Target: AraC family transcriptional regulator from *Pseudomonas* sp. v388, possibly one domain of it: MMNSITRPLSISQVAQGCSLSRSHFSRAFKKNTGYSPQDWFLHAKIERSKQLLESGMPITQVSLECGFADQSHFTRTFTRKTGQSPMAWRRAQIRD

Starting nanobody, numbered sequentially from its first residue: DVQLVESGGGLVQAGGSLRLSCAASGFTSKYDWMYWGRQAPGKGREWVSGISSSGRRKAYASSVKGRFTISRDNAKNTLYLQMNNLKPEDTALYYCVKEVYYDDPSTGLVMAKAYWGQGTQVTVSS

A model of the two together, with the target as the first chain:
Amino acid sequence: MMNSITRPLSISQVAQGCSLSRSHFSRAFKKNTGYSPQDWFLHAKIERSKQLLESGMPITQVSLECGFADQSHFTRTFTRKTGQSPMAWRRAQIRD
Amino acid sequence: DVQLVESGGGLVQAGGSLRLSCAASGFTSKYDWMYWGRQAPGKGREWVSGISSSGRRKAYASSVKGRFTISRDNAKNTLYLQMNNLKPEDTALYYCVKEVYYDDPSTGLVMAKAYWGQGTQVTVSS
């Protein structure tokens, strides 16, 4: 599932591969991991975005590369999860 | 008015070298990253390289790492890309990008806005 964050997989596609209904798969996934599949994908997207920001990729491209609909959604989500805007977070991490 | 003007493109044989320049003017921010991107015929835009405001941090796409070198001269407000060992797949329109950060009152977020020039054509013949 980690290798799928650059090409989003639907829960339907993953559940089909496991011969499960979408609702059944989501409940089983949450029971076993502590996350819903949607929350897990979002967490993975934010972690990858940190790596890309540290590598110096443009913020406008990081949002696209990580599969966010737009920069606003990316920035809001990143700020909620990390406490900092992507710009402030990158500045703090790579010390320029 | 803000402006980015690229130069230094041209026709070169495979294995050759070119140096691109980008003159920036009209920007008030000094704390922004600058970038080179490219777009090959019939393909989407591709990030090539980035450099921090001080020039201390440099980043490269895997396809160009070891062959391309980004640099900047902040006294001249100029960004450079030294391209060595050029390949036919490097053929593209190369454009300079500057990201400017602002507080967006409609969202309450610190957002980025990218400015880019019209680009300079690099053509690598085999």

Structures and outcomes alike were computed with a structure prediction model, and none of them has been tested in the laboratory.

## Trial 1: W33->F

The edit W33->F, in CDR1, swapped one aromatic side chain for a smaller one. The mutant came out behind the starting design in the prediction, so the starting design stayed the reference. W33 had lain against G56, R90 and I94 of the target. With F33 the model no longer placed the binder with confidence, so there were no reliable new contacts to compare. A likely reason is size: phenylalanine keeps the aromatic character but offers less surface to cover those three target residues.

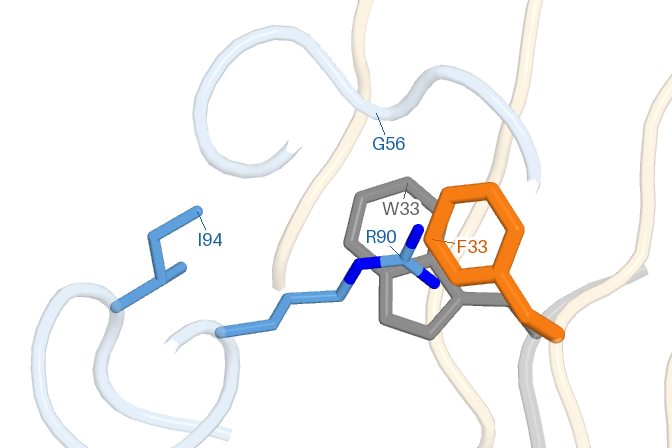
Close-up of W33->F, with the old side chain in gray, the new one in orange and target residues G56, R90 and I94 in blue. Each close-up shows one of several predicted models, with close polar atoms joined by dashes; some don't hold up in repeat predictions, and the text doesn't count them.

## Trial 2: Y31->W + Y101->I

This mutant joined Y31->W in CDR1 to Y101->I in CDR3. It was predicted to bind worse, and the reference did not change. Y101 had rested against the target's I59 and M87 and hydrogen-bonded to its R90. I101 kept only the contact with M87. Isoleucine has no hydroxyl, which probably accounts for the lost hydrogen bond. At the other position, Y31 had only grazed the target's R91, and W31 made no lasting contact. The two edits were not tried apart, so their shares in the result are unknown.

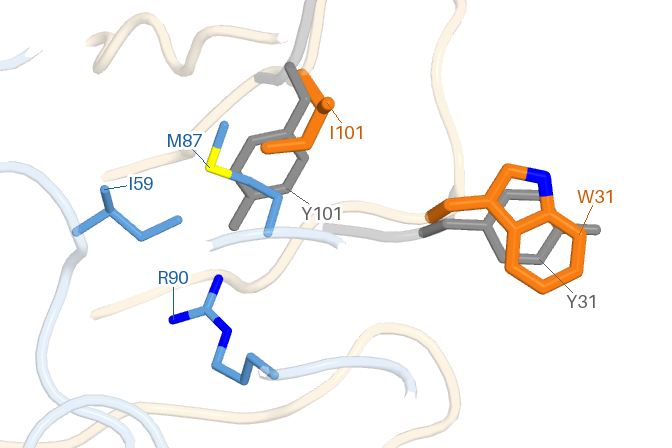
Close-up of Y31->W and Y101->I, with target residues I59, M87 and R90.

## Trial 3: A114->D

A single edit near the end of CDR3, A114->D, put an acidic side chain where there had been a methyl group. It was predicted to boost binding, and the mutant became the new reference. A114 had made only marginal contact with the target's T60, whereas D114 hydrogen-bonded to it. The gain had a cost nearby: the binder's E99 gave up its contact with the target's P58 and its hydrogen bonds to both the backbone and the side chain of T60. The likely benefit is that aspartate brought a polar group that alanine lacks to a polar target residue.

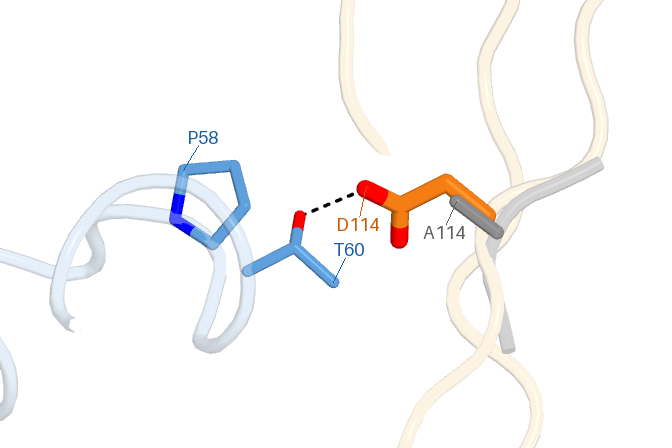
Close-up of A114->D, with target residues P58 and T60.

## Trial 4: K30->P + E99->L

Here K30->P in CDR1 was combined with E99->L in CDR3. The mutant fell far behind in the prediction, and the reference, carrying D114, was kept. In that reference K30 had no steady contact with the target. E99 was much busier: its side chain hydrogen-bonded to the backbone of the target's I59, lay against I59 and formed a salt bridge with R90. The mutant could not be placed confidently, so its own contacts are unknown. Leucine carries no charge to pair with R90, which may explain much of the drop, but a part played by the proline cannot be excluded.

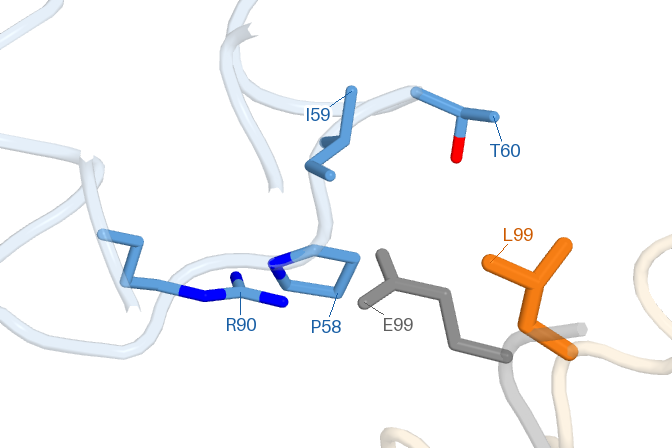
Close-up of E99->L, laid onto the reference's pose, with target residues P58, I59, T60 and R90.

## Trial 5: R56->H + L109->S

The edits were R56->H in CDR2 and L109->S in CDR3. Together they were predicted to improve binding, and the mutant became the reference. Position 56 changed little, since arginine and histidine alike only skimmed the target's D96. At position 109, leucine had sat against T75 and R76 of the target, while serine instead contacted T79 and hydrogen-bonded to it. Two CDR3 neighbors also picked up contacts, T107 with the target's S72 and V110 with its S85. A small polar side chain plausibly suits T79 better than a greasy one, though this trial alone does not separate S109 from H56.

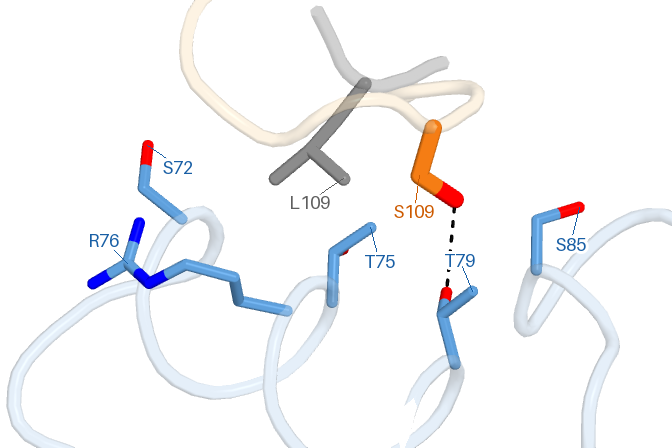
Close-up of L109->S, with target residues S72, T75, R76, T79 and S85.

## Trial 6: K30->R + Y31->S + R57->H

Two neighboring CDR1 edits, K30->R and Y31->S, came with R57->H in CDR2. This mutant came out ahead in the prediction and took over as the reference. R30 made only fleeting contact with the target's M87. S31 lost the contact Y31 had made with the target's R91, but the unedited D32 now formed a salt bridge with that same arginine. R57 had hydrogen-bonded to the backbone of the target's E54 and rested on I94. H57 kept I94, added D96 and hydrogen-bonded to the backbone of R95. The new pairing of opposite charges between D32 and R91 may have helped, but the three edits cannot be credited separately.

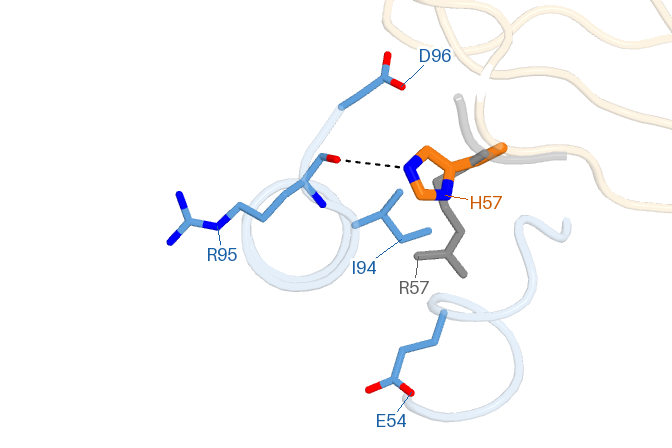
Close-up of R57->H, with target residues E54, I94, R95 and D96.

## Trial 7: W33->Y + S54->V + M111->N

This mutant carried one edit in each CDR: W33->Y, S54->V and M111->N. Binding was predicted to be far worse, and the reference stood. All three positions had been in use. W33 covered the target's G56, R90 and I94; S54 hydrogen-bonded to D96 through both its backbone and its side chain; M111 lay against Q71, S72 and T75. No trustworthy pose emerged for the mutant. Valine cannot replace the hydrogen bond from the serine side chain, one plausible loss among several that this trial cannot rank.

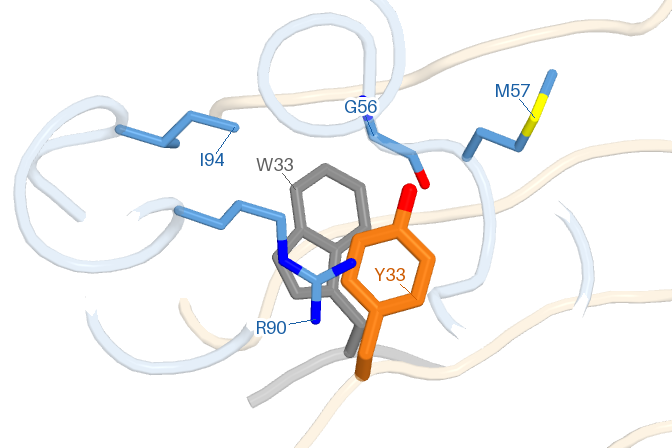
Close-up of W33->Y, laid onto the reference's pose, with target residues G56, M57, R90 and I94.

## Trial 8: S109->L + M111->L

Both edits, S109->L and M111->L, fell in CDR3. The mutant was predicted to bind less well than the reference, which was retained. L109 returned to the residue of the starting design and again lay on the target's S72, T75 and R76, losing both the contact and the hydrogen bond with T79. L111 kept Q71 and T75 but let go of S72. The contacts of T107 with the target's S72 and of V110 with its S85 disappeared too. The loss of the polar link to T79 fits the result, although M111->L may have contributed.

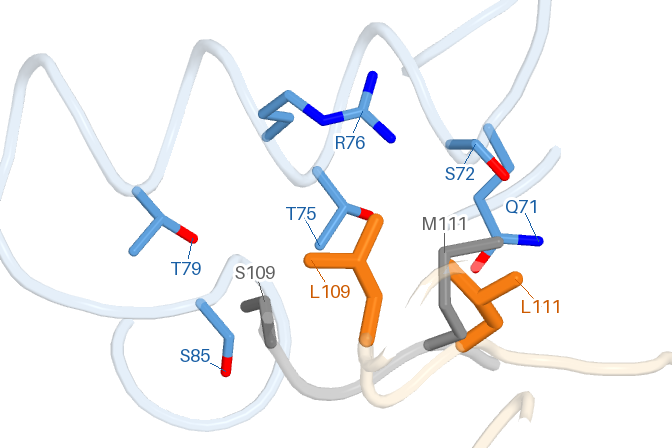
Close-up of S109->L and M111->L, with target residues Q71, S72, T75, R76, T79 and S85.

## Trial 9: W33->H + Y35->F

Two aromatic CDR1 residues were changed, by W33->H and Y35->F. The prediction put this mutant far behind, and the reference was unchanged. W33 had its usual place against the target's G56, R90 and I94. The side chain of Y35 hydrogen-bonded to the backbone of G56 and to R90, and it also rested on M57 and P58. The model found no dependable pose for the mutant. Phenylalanine lacks the hydroxyl needed for tyrosine's hydrogen bonds, a probable part of the loss, but W33->H changed at the same time.

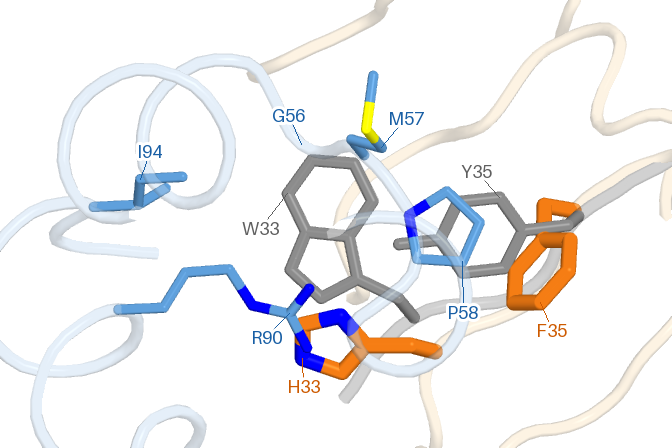
Close-up of W33->H and Y35->F, laid onto the reference's pose, with target residues G56, M57, P58, R90 and I94.

## Trial 10: D32->K + H57->I

The pair was D32->K in CDR1 and H57->I in CDR2. It was predicted to diminish binding strongly, so the reference remained. D32 had formed a salt bridge with the target's R91; K32 had no steady contact. I57 still touched I94 but lost D96 and the hydrogen bond to the backbone of R95. Elsewhere, W33 lost I94, Y35 lost M57 and S109 lost its hydrogen bond to T79. Lysine has the same charge as R91, so repulsion is a reasonable explanation for part of the drop.

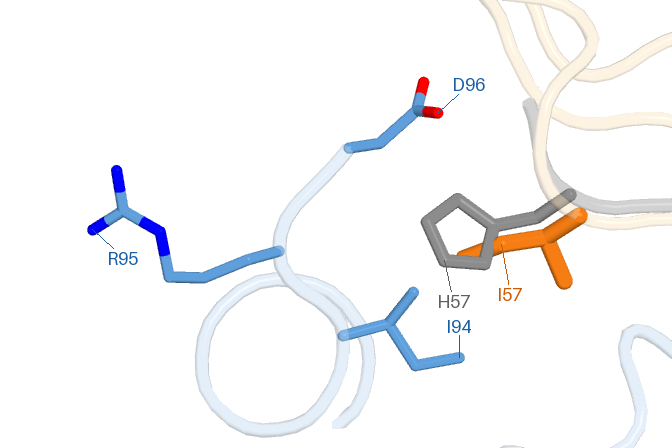
Close-up of H57->I, with target residues I94, R95 and D96.

## Trial 11: S53->V + S106->H

S53->V in CDR2 was paired with S106->H in CDR3. This mutant came out behind, and the reference held. The edited positions hardly changed their contacts: V53 kept the backbone hydrogen bond to the target's D96, and H106, like S106, only brushed R76. The differences lay elsewhere, where H57 lost its hydrogen bond to the backbone of R95 and V110 lost S85. The contacts do not show why these edits would have caused that.

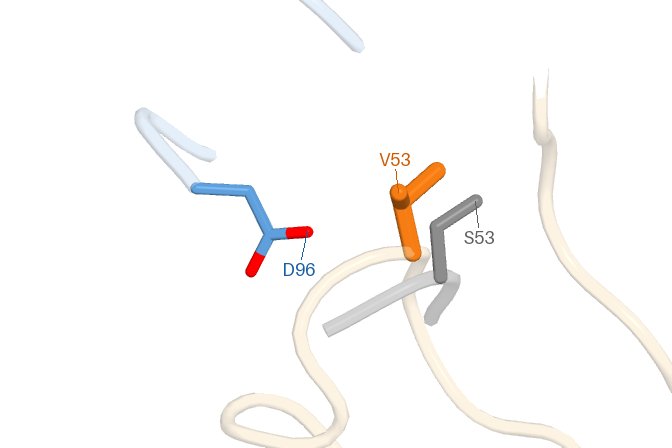
Close-up of S53->V, with target residue D96.

## Trial 12: S109->D + V110->D

Two adjacent CDR3 residues became acidic through S109->D and V110->D. Predicted binding dropped sharply, and the reference was not replaced. D109 lost T79 altogether and lay against the target's T75 instead. D110 kept V110's contacts with S85 and M87 and added a hydrogen bond to S85. The side chain of S53 also gained a hydrogen bond to D96, but D32 lost its salt bridge with R91 and T107 lost S72. The new hydrogen bonds apparently did not make up for those losses.

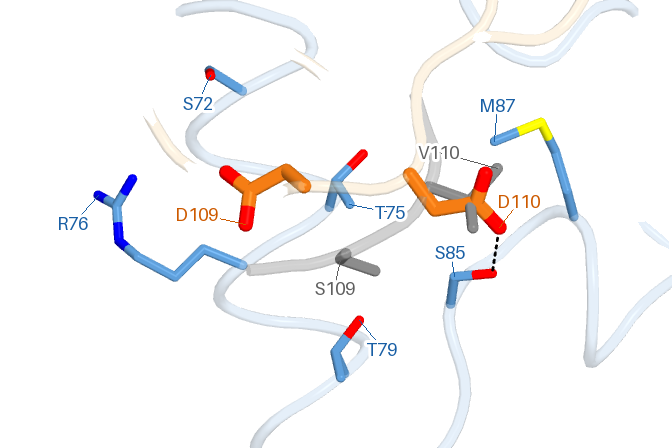
Close-up of S109->D and V110->D, with target residues S72, T75, R76, T79, S85 and M87.

## Trial 13: W33->V + V110->L + A112->T

W33->V in CDR1 joined two CDR3 edits, V110->L and A112->T. The mutant was predicted to bind much worse, leaving the reference in place. W33 had covered the target's G56, R90 and I94, V110 had touched S85 and M87, and A112 had rested on I59 while its backbone hydrogen-bonded to Q71. None of this could be followed into the mutant, whose pose was unreliable. Valine is far smaller than tryptophan and not aromatic, which may account for much of the result, but the CDR3 edits remain possible contributors.

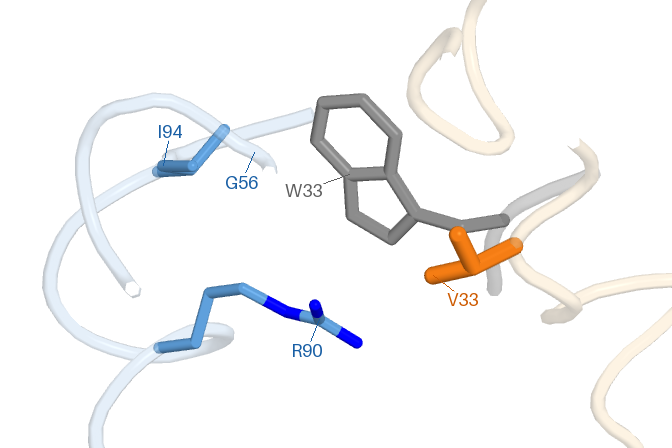
Close-up of W33->V, laid onto the reference's pose, with target residues G56, R90 and I94.

## Trial 14: T107->Y

The lone edit T107->Y enlarged a CDR3 side chain. It came out far behind in the prediction, and the reference stayed. Y107 kept T107's contact with the target's S72 and added R76, while the S53 side chain gained a hydrogen bond to D96. Only V110's contact with S85 was lost. The contacts therefore do not explain so large a drop; the extra bulk of tyrosine may be poorly tolerated here.

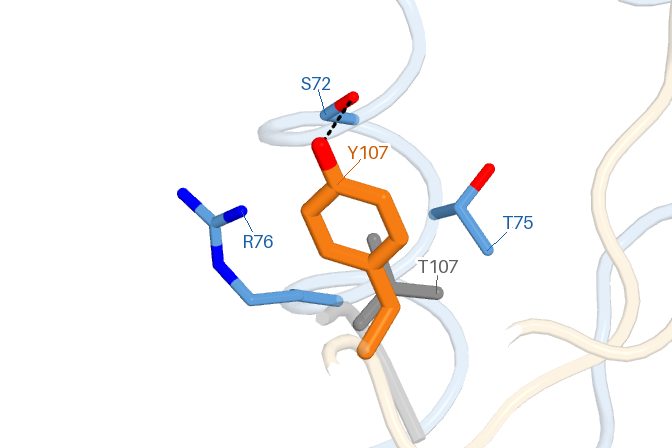
Close-up of T107->Y, with target residues S72, T75 and R76.

## Trial 15: D32->H

D32->H, in CDR1, was tested alone. It was predicted to weaken binding, and the reference was kept. H32 had no steady contact with the target, so the salt bridge with R91 was gone. V110 also lost S85, while the S53 side chain gained a hydrogen bond to D96. Histidine does not supply aspartate's negative charge, which probably matters opposite an arginine.

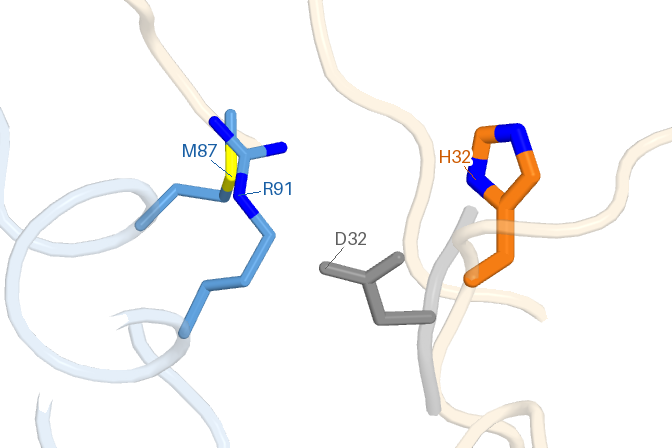
Close-up of D32->H, with target residues M87 and R91.

## Trial 16: K58->R + S109->G + D114->L

The last mutant combined K58->R in CDR2 with S109->G and D114->L in CDR3. It was predicted to bind far worse, and the reference stood. Neither K58 nor R58 had a steady contact with the target. G109 lost T79 and just reached T75 and S85, while L114 lost its hydrogen bond to T60 and only grazed it. A59 also lost G56, and V110 lost S85. Neither glycine nor leucine has a polar side chain to restore the lost hydrogen bonds, a likely reason for the drop, though the edits were not separated.

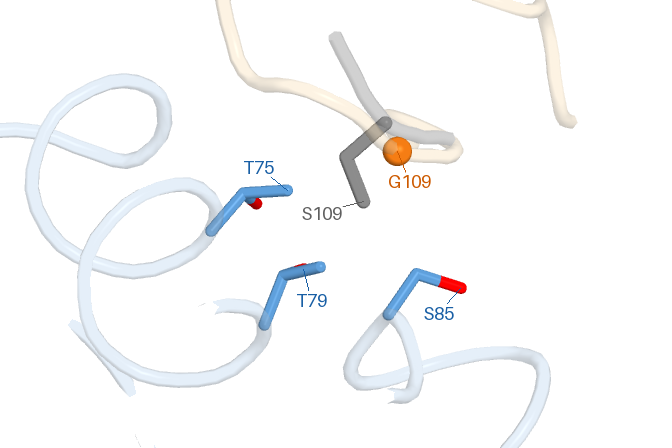
Close-up of S109->G, with target residues T75, T79 and S85.

## Final design

The best design was the mutant from trial 6, which carried K30->R, Y31->S, R56->H, R57->H, L109->S and A114->D. It was predicted to bind far better than the starting nanobody, with a confidently modelled interface.

Final sequence: DVQLVESGGGLVQAGGSLRLSCAASGFTSRSDWMYWGRQAPGKGREWVSGISSSGHHKAYASSVKGRFTISRDNAKNTLYLQMNNLKPEDTALYYCVKEVYYDDPSTGSVMAKDYWGQGTQVTVSS

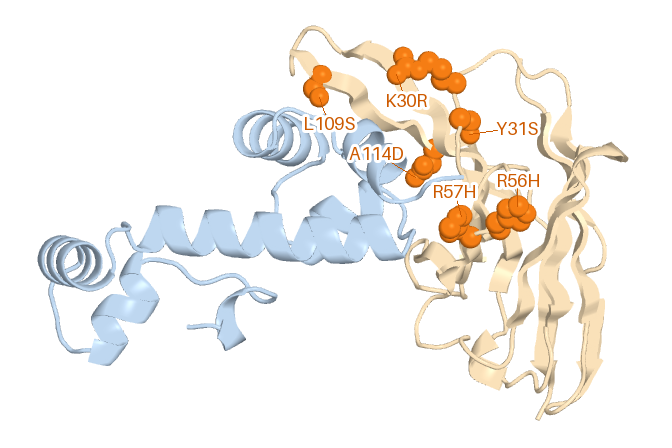
The whole final complex, with the target in pale blue, the binder in pale orange and the side chains that differ from the start as orange spheres.

## What this target wants from a binder

The predictions favor a large aromatic anchor at binder position 33, against the target's G56, R90 and I94. Tryptophan outranked F, Y, H and V there, though only F was tried alone. Tyrosines at 35 and 101 appear useful for combining surface contact with a hydrogen bond to R90; their replacements were tested only alongside other edits.

Charge should complement the target's arginines. D32 opposite R91 has the clearest support, since histidine alone was predicted to be worse and lysine, in a pair, far worse. E99 opposite R90 looks similar, but its one replacement came with a proline.

Small polar side chains suit the threonines. D114 for T60 is backed by a single edit. S109 for T79 was favored over L, D and G, always in combinations. In CDR2, serines 52 to 54 met D96, and H57 reached I94, D96 and the backbone of R95; the evidence for each side chain there is indirect.

In the rest of CDR3, M111 and V110 supplied hydrophobic contact, and their replacements fared worse only in company. What to avoid is shrinking W33, removing the negative charge at 32, or placing a bulky tyrosine at 107.